Client: My target is an HK97 gp10 family phage protein: MANFEEELPRELIKQFEGLEDNATEMMKEMTKVGADIVYKNVKSNMKKSFKTTKALEKGLRITKVYRTSNDEIASKIAFYGYDKEKKSKQYPSGVPIPLIALAREYGTSSGEKKKPFFRKSFKKKEIEDAMLKIQEKYLPKE

The starting design is an 83-residue minibinder: MSDREELIAKARANEADSLVSDLFPVSFQVEVSPDGKVIELGGELILSRKAVLRTAEKEVKKRTSSPAQLKALSEFFAELLAR

Predicted complex (target, then binder):
Amino acid sequence: MANFEEELPRELIKQFEGLEDNATEMMKEMTKVGADIVYKNVKSNMKKSFKTTKALEKGLRITKVYRTSNDEIASKIAFYGYDKEKKSKQYPSGVPIPLIALAREYGTSSGEKKKPFFRKSFKKKEIEDAMLKIQEKYLPKE
Amino acid sequence: MSDREELIAKARANEADSLVSDLFPVSFQVEVSPDGKVIELGGELILSRKAVLRTAEKEVKKRTSSPAQLKALSEFFAELLAR
Repeated sequence: MANFEEELPRELIKQFEGLEDNATEMMKEMTKVGADIVYKNVKSNMKKSFKTTKALEKGLRITKVYRTSNDEIASKIAFYGYDKEKKSKQYPSGVPIPLIALAREYGTSSGEKKKPFFRKSFKKKEIEDAMLKIQEKYLPKE
Repeated sequence: MSDREELIAKARANEADSLVSDLFPVSFQVEVSPDGKVIELGGELILSRKAVLRTAEKEVKKRTSSPAQLKALSEFFAELLAR
């Protein structure tokens, strides 16, 4: 009867109550490190896969961390904007940079060979390892 | 069908083929304006409280082989996940 768990789990619970209080901050830092890795990988894979341009590189953005629901946060790595050096009747403001990136990733039946660079930049193991290293900072020490 | 329409269709066909991770799913998206301009091509890293807490539980359970401690950790994280 004297080996009741309350003493042991209470000390442990106290340490993990700090984790719950800091969970949002931990998740933001984990998300940011993951997004930074993807951003770096996209830039690297563009250079390996095709001749890139200033417009395409400038169009690649990383968002701030934002909440998507009560239980979820996110960051987005995305192409935005227009290549103003490529104005035409169809594209009076310039060709949309996301469209250029699409053509590189998927190719077209009209002649552009696909040169995948974007989806493969989301390297599961690399991102998970970095996120778990961040999480370790928030866990109780041994 | 124009190259633009073809590329939008290819991208949307691949949106359902998101990369799945226990810790972070990814949502791949293409956004098109009402006038047909491709305004975004992106990937959204999504991190959930539940996934993060489950990985934390897994990591801390590596620190002990005590059945009593493992049971206490399981009960603690079950309560935390239920909130």

Where does it sit?

Consultant: Its second strand pairs with the target's strand from Ile73 to Phe79. Its first helix lies against target Leu102 and Tyr106, a loop and its first strand cover target Phe122, and its other helices reach target Met27 and Phe16. All structures and binding effects here are computed, not measured.

Client: What do the binder mutations p.Leu7Met and p.Glu75Met do?

Consultant: Together they are predicted to diminish binding, so the start remains the current lead. Met7, in the first helix, touches target Leu102, Ala103 and Thr108 just as leucine does, and position 75 has no steady contact either way. The contacts leave the loss unexplained.

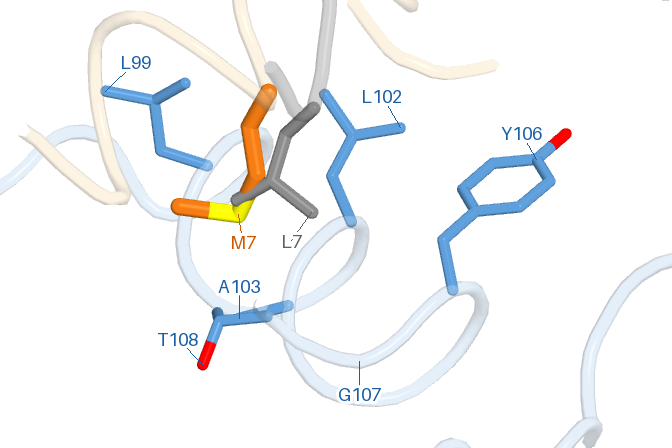
Mutation p.Leu7Met near target Leu102, Ala103 and Thr108, with the old side chain gray, the new orange and target residues blue. Dashes in these pictures mark polar contacts in a single prediction; the text counts only contacts that most of the models share.

Client: What about p.Leu47Tyr with p.Phe76Tyr?

Consultant: This variant is also predicted to diminish binding and is dropped. On the second strand, Tyr47 keeps target Met27 but loses Met30. In the third helix, Tyr76 keeps target Ile13 but trades Phe16 for Phe4 and Leu8. The hydroxyl-bearing rings may fit these hydrophobic patches poorly.

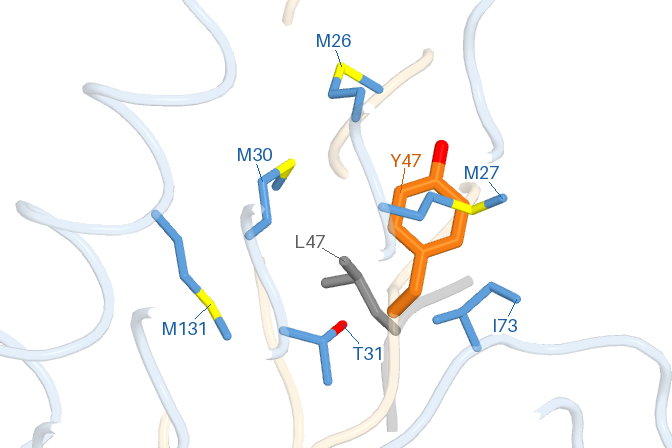
Mutation p.Leu47Tyr beside target Met27 and Met30.

Client: And p.Leu41Trp with p.Glu59Gln?

Consultant: The pair is predicted to boost binding and becomes the current lead. Trp41 preserves the strand's backbone hydrogen bond to target Phe79, and its larger ring adds packing against Phe79, Glu105, Phe117 and Phe118. Gln59, in the second helix, gains hydrogen bonds to target Gln135 and the Leu132 backbone. Either mutation could be responsible.

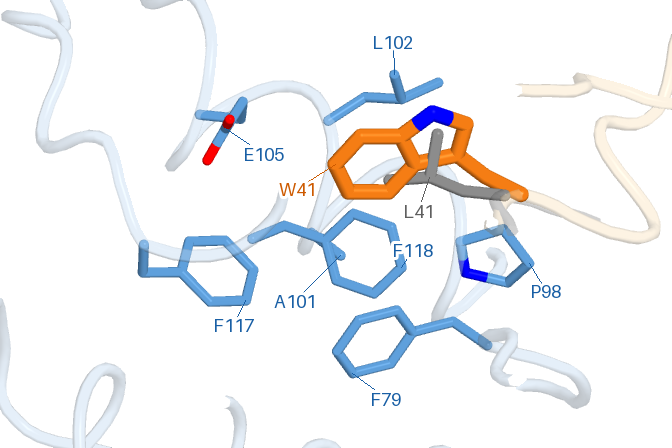
Mutation p.Leu41Trp among target Phe79, Leu102, Phe117 and Phe118.

Client: How do p.Pro25Arg and p.Phe28Trp fare on that background?

Consultant: They are predicted to boost binding, and both join the current lead. On the first strand, Arg25 forms a salt bridge with target Glu72, where proline has no steady contact. Trp28 meets the same target residues as phenylalanine: Phe118, Arg119 and Phe122. The new charge pair is a plausible cause, though not an isolated one.

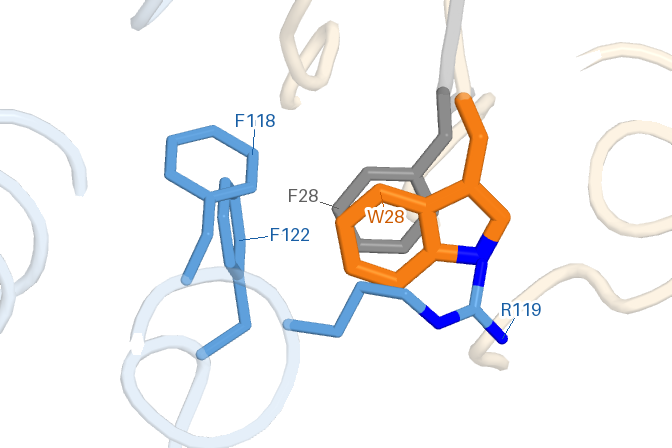
Mutation p.Phe28Trp against target Phe118, Arg119 and Phe122.

Client: What happens with p.Val38Leu and p.Leu80Lys?

Consultant: The prediction is diminished binding, so neither stays. Loop residue 38 still touches target Pro98 and Leu99. Lys80, in the third helix, gains a salt bridge to target Glu20 but loses target Leu19, while binder Arg83 loses its own bridge to Glu20. The variant may merely swap charge pairs while sacrificing hydrophobic contact.

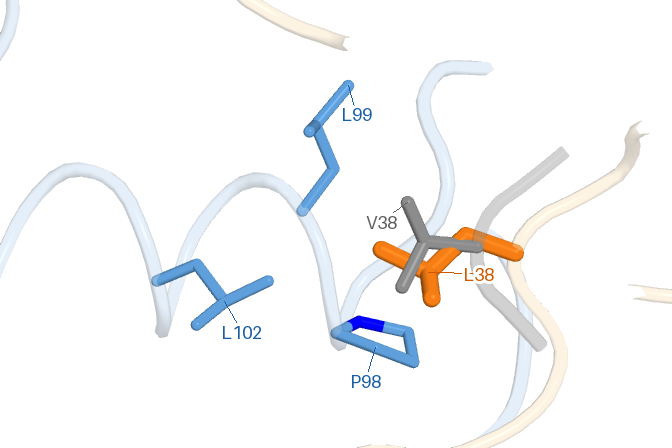
Mutation p.Val38Leu near target Pro98 and Leu99.

Client: And p.Arg4Trp with p.Leu19Val?

Consultant: Predicted binding is about the same, and the current lead stands. Trp4, in the first helix, rests on target Leu99 as arginine does. In the loop, the shorter Val19 only grazes target Phe122 and Lys124, which leucine reaches.

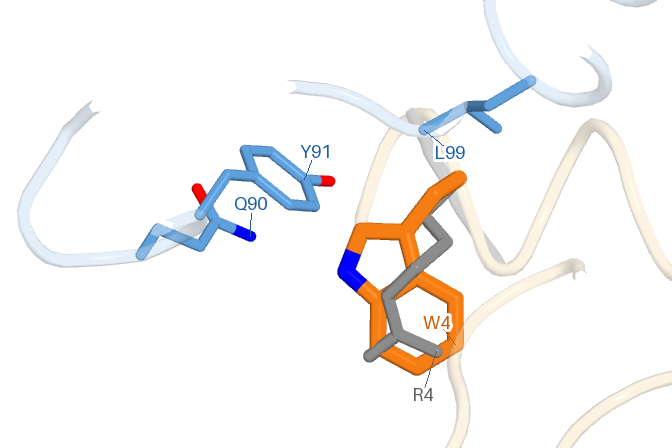
Mutation p.Arg4Trp beside target Tyr91 and Leu99.

Client: What about p.Arg4Glu with p.Lys37Phe?

Consultant: They are predicted to leave binding much as it is, and are not kept. Glu4 retains target Leu99 and adds a hydrogen bond to Tyr91. Loop residue 37 moves from target Tyr82 to Tyr91 and Pro96. Position 4 seems to accept very different chemistry.

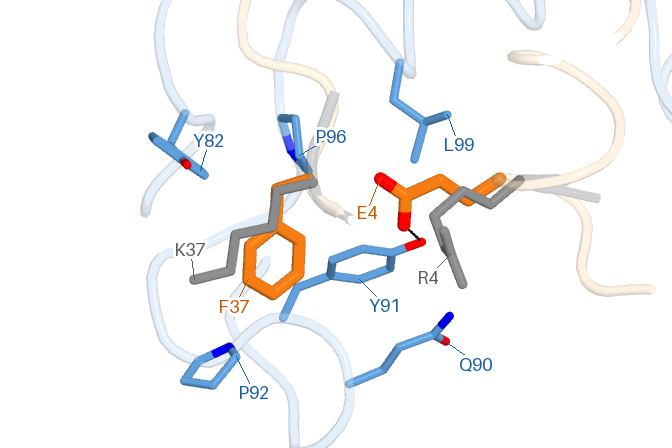
Mutations p.Lys37Phe and p.Arg4Glu near target Tyr82, Tyr91, Pro96 and Leu99.

Client: How about p.Val20Leu with p.Leu80Phe?

Consultant: That combination is predicted to diminish binding and is set aside. Loop residue 20 keeps its hydrogen bond to target Lys124, which uses the binder's backbone. Phe80 touches target Glu20 but loses target Leu19, suggesting that shape matters here as well as hydrophobicity.

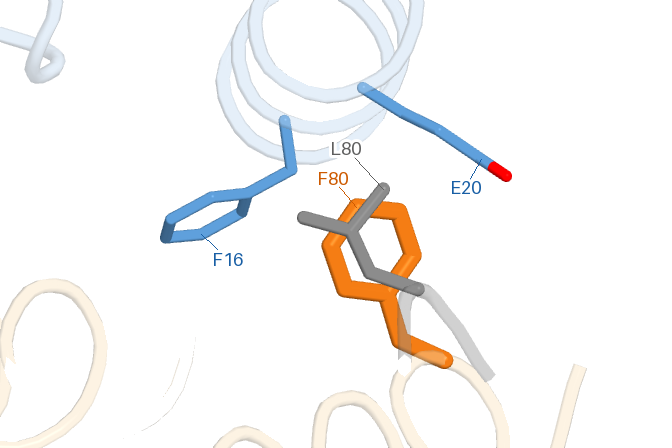
Mutation p.Leu80Phe near target Phe16 and Glu20, with the old binder overlaid on the new pose.

Client: What do p.Leu45Ile and p.Ala56Asn do?

Consultant: Little change in binding is expected, so the current lead holds. Ile45 preserves strand pairing with target Ser75 and contact with Gly34, exchanging Met131 for Ile77 and Phe122. In the second helix, Asn56 hydrogen-bonds to target Gln135, which alanine simply touches, and reaches Leu139.

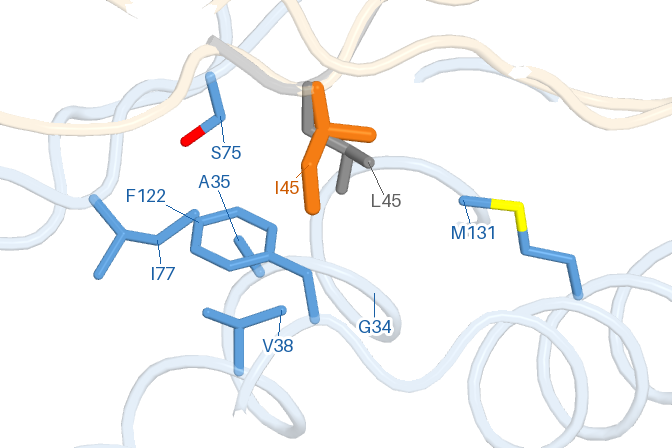
Mutation p.Leu45Ile among target Gly34, Ile77, Phe122 and Met131.

Client: And p.Glu44Met with p.Gln69Leu?

Consultant: Binding is predicted to hold steady, and neither is adopted. Met44 stays against target Ala74 and Lys76 but loses the hydrogen bond to Tyr66. Leu69, in the third helix, gives up one to the target's Glu7 backbone and adds contact with Leu8. New packing may offset lost polar bonds.

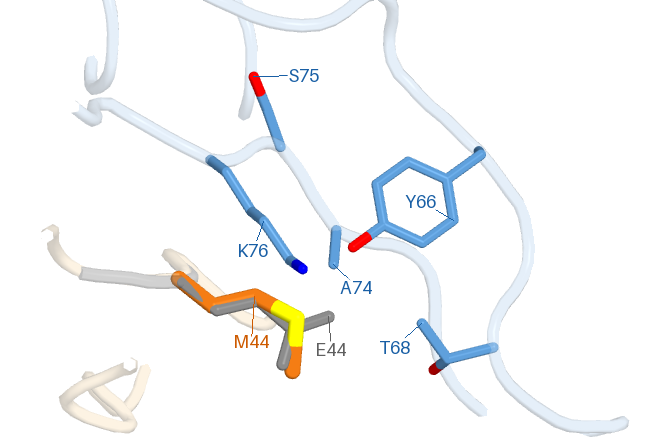
Mutation p.Glu44Met near target Tyr66, Ala74 and Lys76.

Client: What about p.Asp17Ser with p.Glu40Met?

Consultant: The predicted effect is negligible, leaving the current lead in place. Ser17 loses the loop's salt bridge to target Arg119. Met40 loses the strand's bridge to target Lys76 and hydrogen bond to Tyr80, but lies against Ala78 and Tyr80. Neither bridge appears essential.

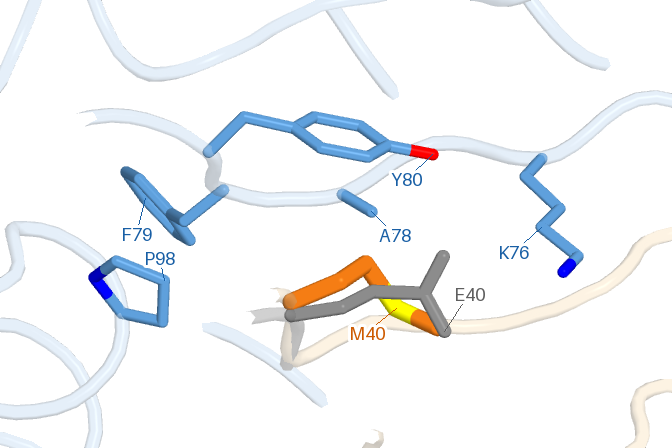
Mutation p.Glu40Met beside target Lys76, Ala78 and Tyr80.

Client: How do p.Trp28Tyr and p.Ile46Leu compare?

Consultant: They come out level in predicted binding and are not carried forward. Tyr28 covers target Phe118, Arg119 and Phe122 as tryptophan does. On the second strand, Leu46 keeps target Glu72 and adds Ala74. Both swaps conserve the general chemistry.

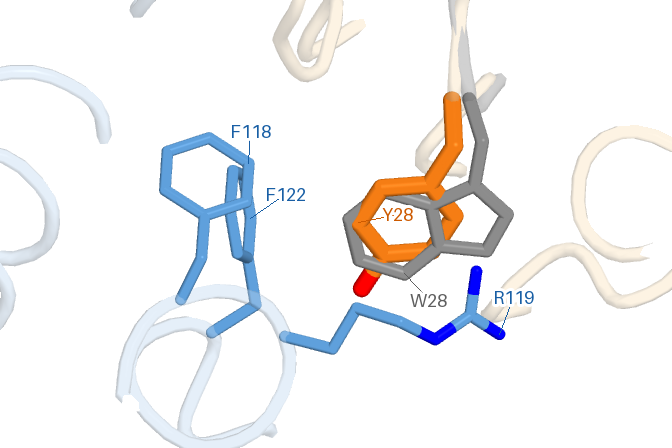
Mutation p.Trp28Tyr against target Phe118, Arg119 and Phe122.

Client: And p.Val38Phe with p.Ala56Asn?

Consultant: No real shift in binding is predicted, so the current lead stays. Phe38 leaves target Pro98 and Leu99 for Tyr80. Asn56 again hydrogen-bonds to target Gln135, here also touching Met26 and Leu139. That bond brings no net gain with either partner mutation.

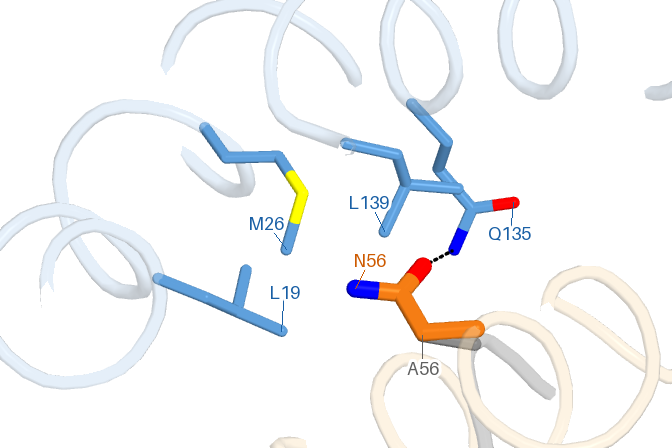
Mutation p.Ala56Asn near target Met26, Gln135 and Leu139.

Client: What happens with p.Ser48Leu and p.Leu80Lys?

Consultant: These are predicted to diminish binding and are discarded. Loop residue 48 nearly loses touch with target Glu72. Lys80 again loses target Leu19, this time without bridging to Glu20. That recurring loss suggests binder Leu80 matters, although it never changes alone.

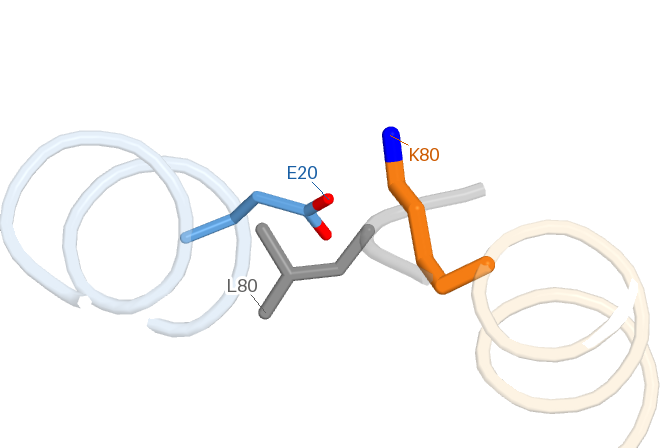
Mutation p.Leu80Lys beside target Glu20, with the old binder overlaid on the new pose.

Client: What about p.Asn14Asp with p.Trp28Phe?

Consultant: Predicted binding barely moves, and the current lead is retained. Asp14, in the first helix, keeps the hydrogen bond to target Tyr106 and adds a salt bridge to Arg119. Phe28 keeps tryptophan's partners. This tolerance hints that Arg25 drives the earlier gain, though Asp14 could mask a loss.

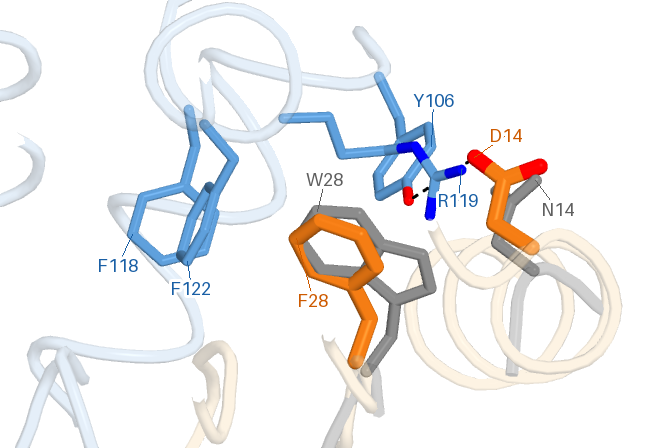
Mutations p.Asn14Asp and p.Trp28Phe near target Tyr106, Phe118, Arg119 and Phe122.

Client: And p.Trp41Asp with p.Ile46Lys?

Consultant: Binding is predicted to stay about the same, so neither is taken up. Asp41 sheds much of the aromatic packing but keeps the backbone bond to target Phe79 and forms a salt bridge with Arg119. Lys46 forms one with target Glu72. These bridges may compensate, so tryptophan is not the only workable choice.

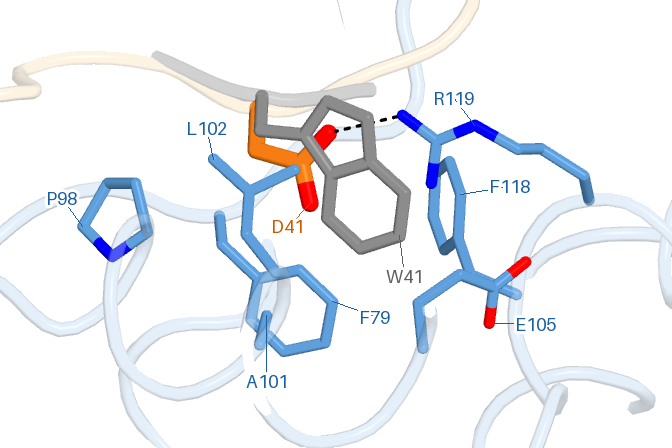
Mutation p.Trp41Asp among target Phe79, Leu102, Phe118 and Arg119.

Client: How about p.Glu6Arg with p.Arg83Lys?

Consultant: The pair is predicted to be neutral and is not kept. Arg6 loses the first helix's hydrogen bonds to target Ser109, but binder Asp3 picks up bonds there, perhaps filling in. At the binder's C-terminus, Lys83 preserves the salt bridge to target Glu20.

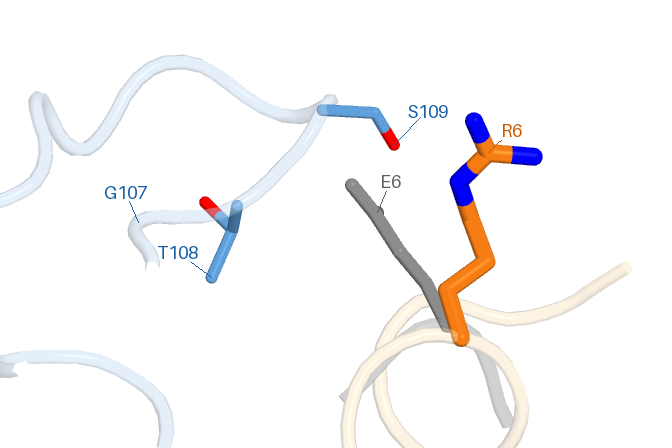
Mutation p.Glu6Arg near target Thr108 and Ser109.

Client: Which design is best overall?

Consultant: The one carrying p.Pro25Arg, p.Phe28Trp, p.Leu41Trp and p.Glu59Gln: MSDREELIAKARANEADSLVSDLFRVSWQVEVSPDGKVIEWGGELILSRKAVLRTAEKQVKKRTSSPAQLKALSEFFAELLAR

Together these are predicted to boost binding greatly over the start, with a confidently modelled interface.

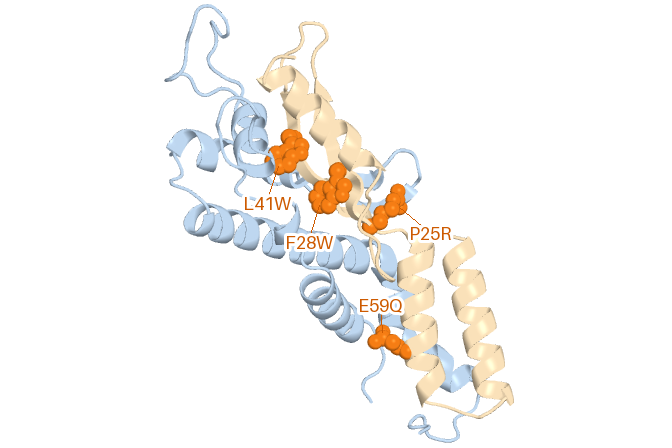
The final complex, with the target pale blue, the binder pale orange and side chains that differ from the start as orange spheres.

Client: So what does this target want from a binder?

Consultant: The predictions favor backbone pairing through binder positions 41, 43, 45 and 47, surrounded by hydrophobic packing. That means an aromatic ring at 28 against target Phe118 and Phe122, Leu47 on target Met30, Phe76 on target Phe16 and Leu80 on target Leu19. They favor Trp41 together with Gln59, although Asp41 with Lys46 does about as well, and Arg25 facing target Glu72. Binder positions 4, 17, 40 and 44 look permissive, and an extra polar bond does not reliably help.

They disfavor lysine or phenylalanine at 80, tyrosines at 47 and 76 together, and methionines at 7 and 75 together. Since every variant pairs two mutations, each single-position preference remains an inference.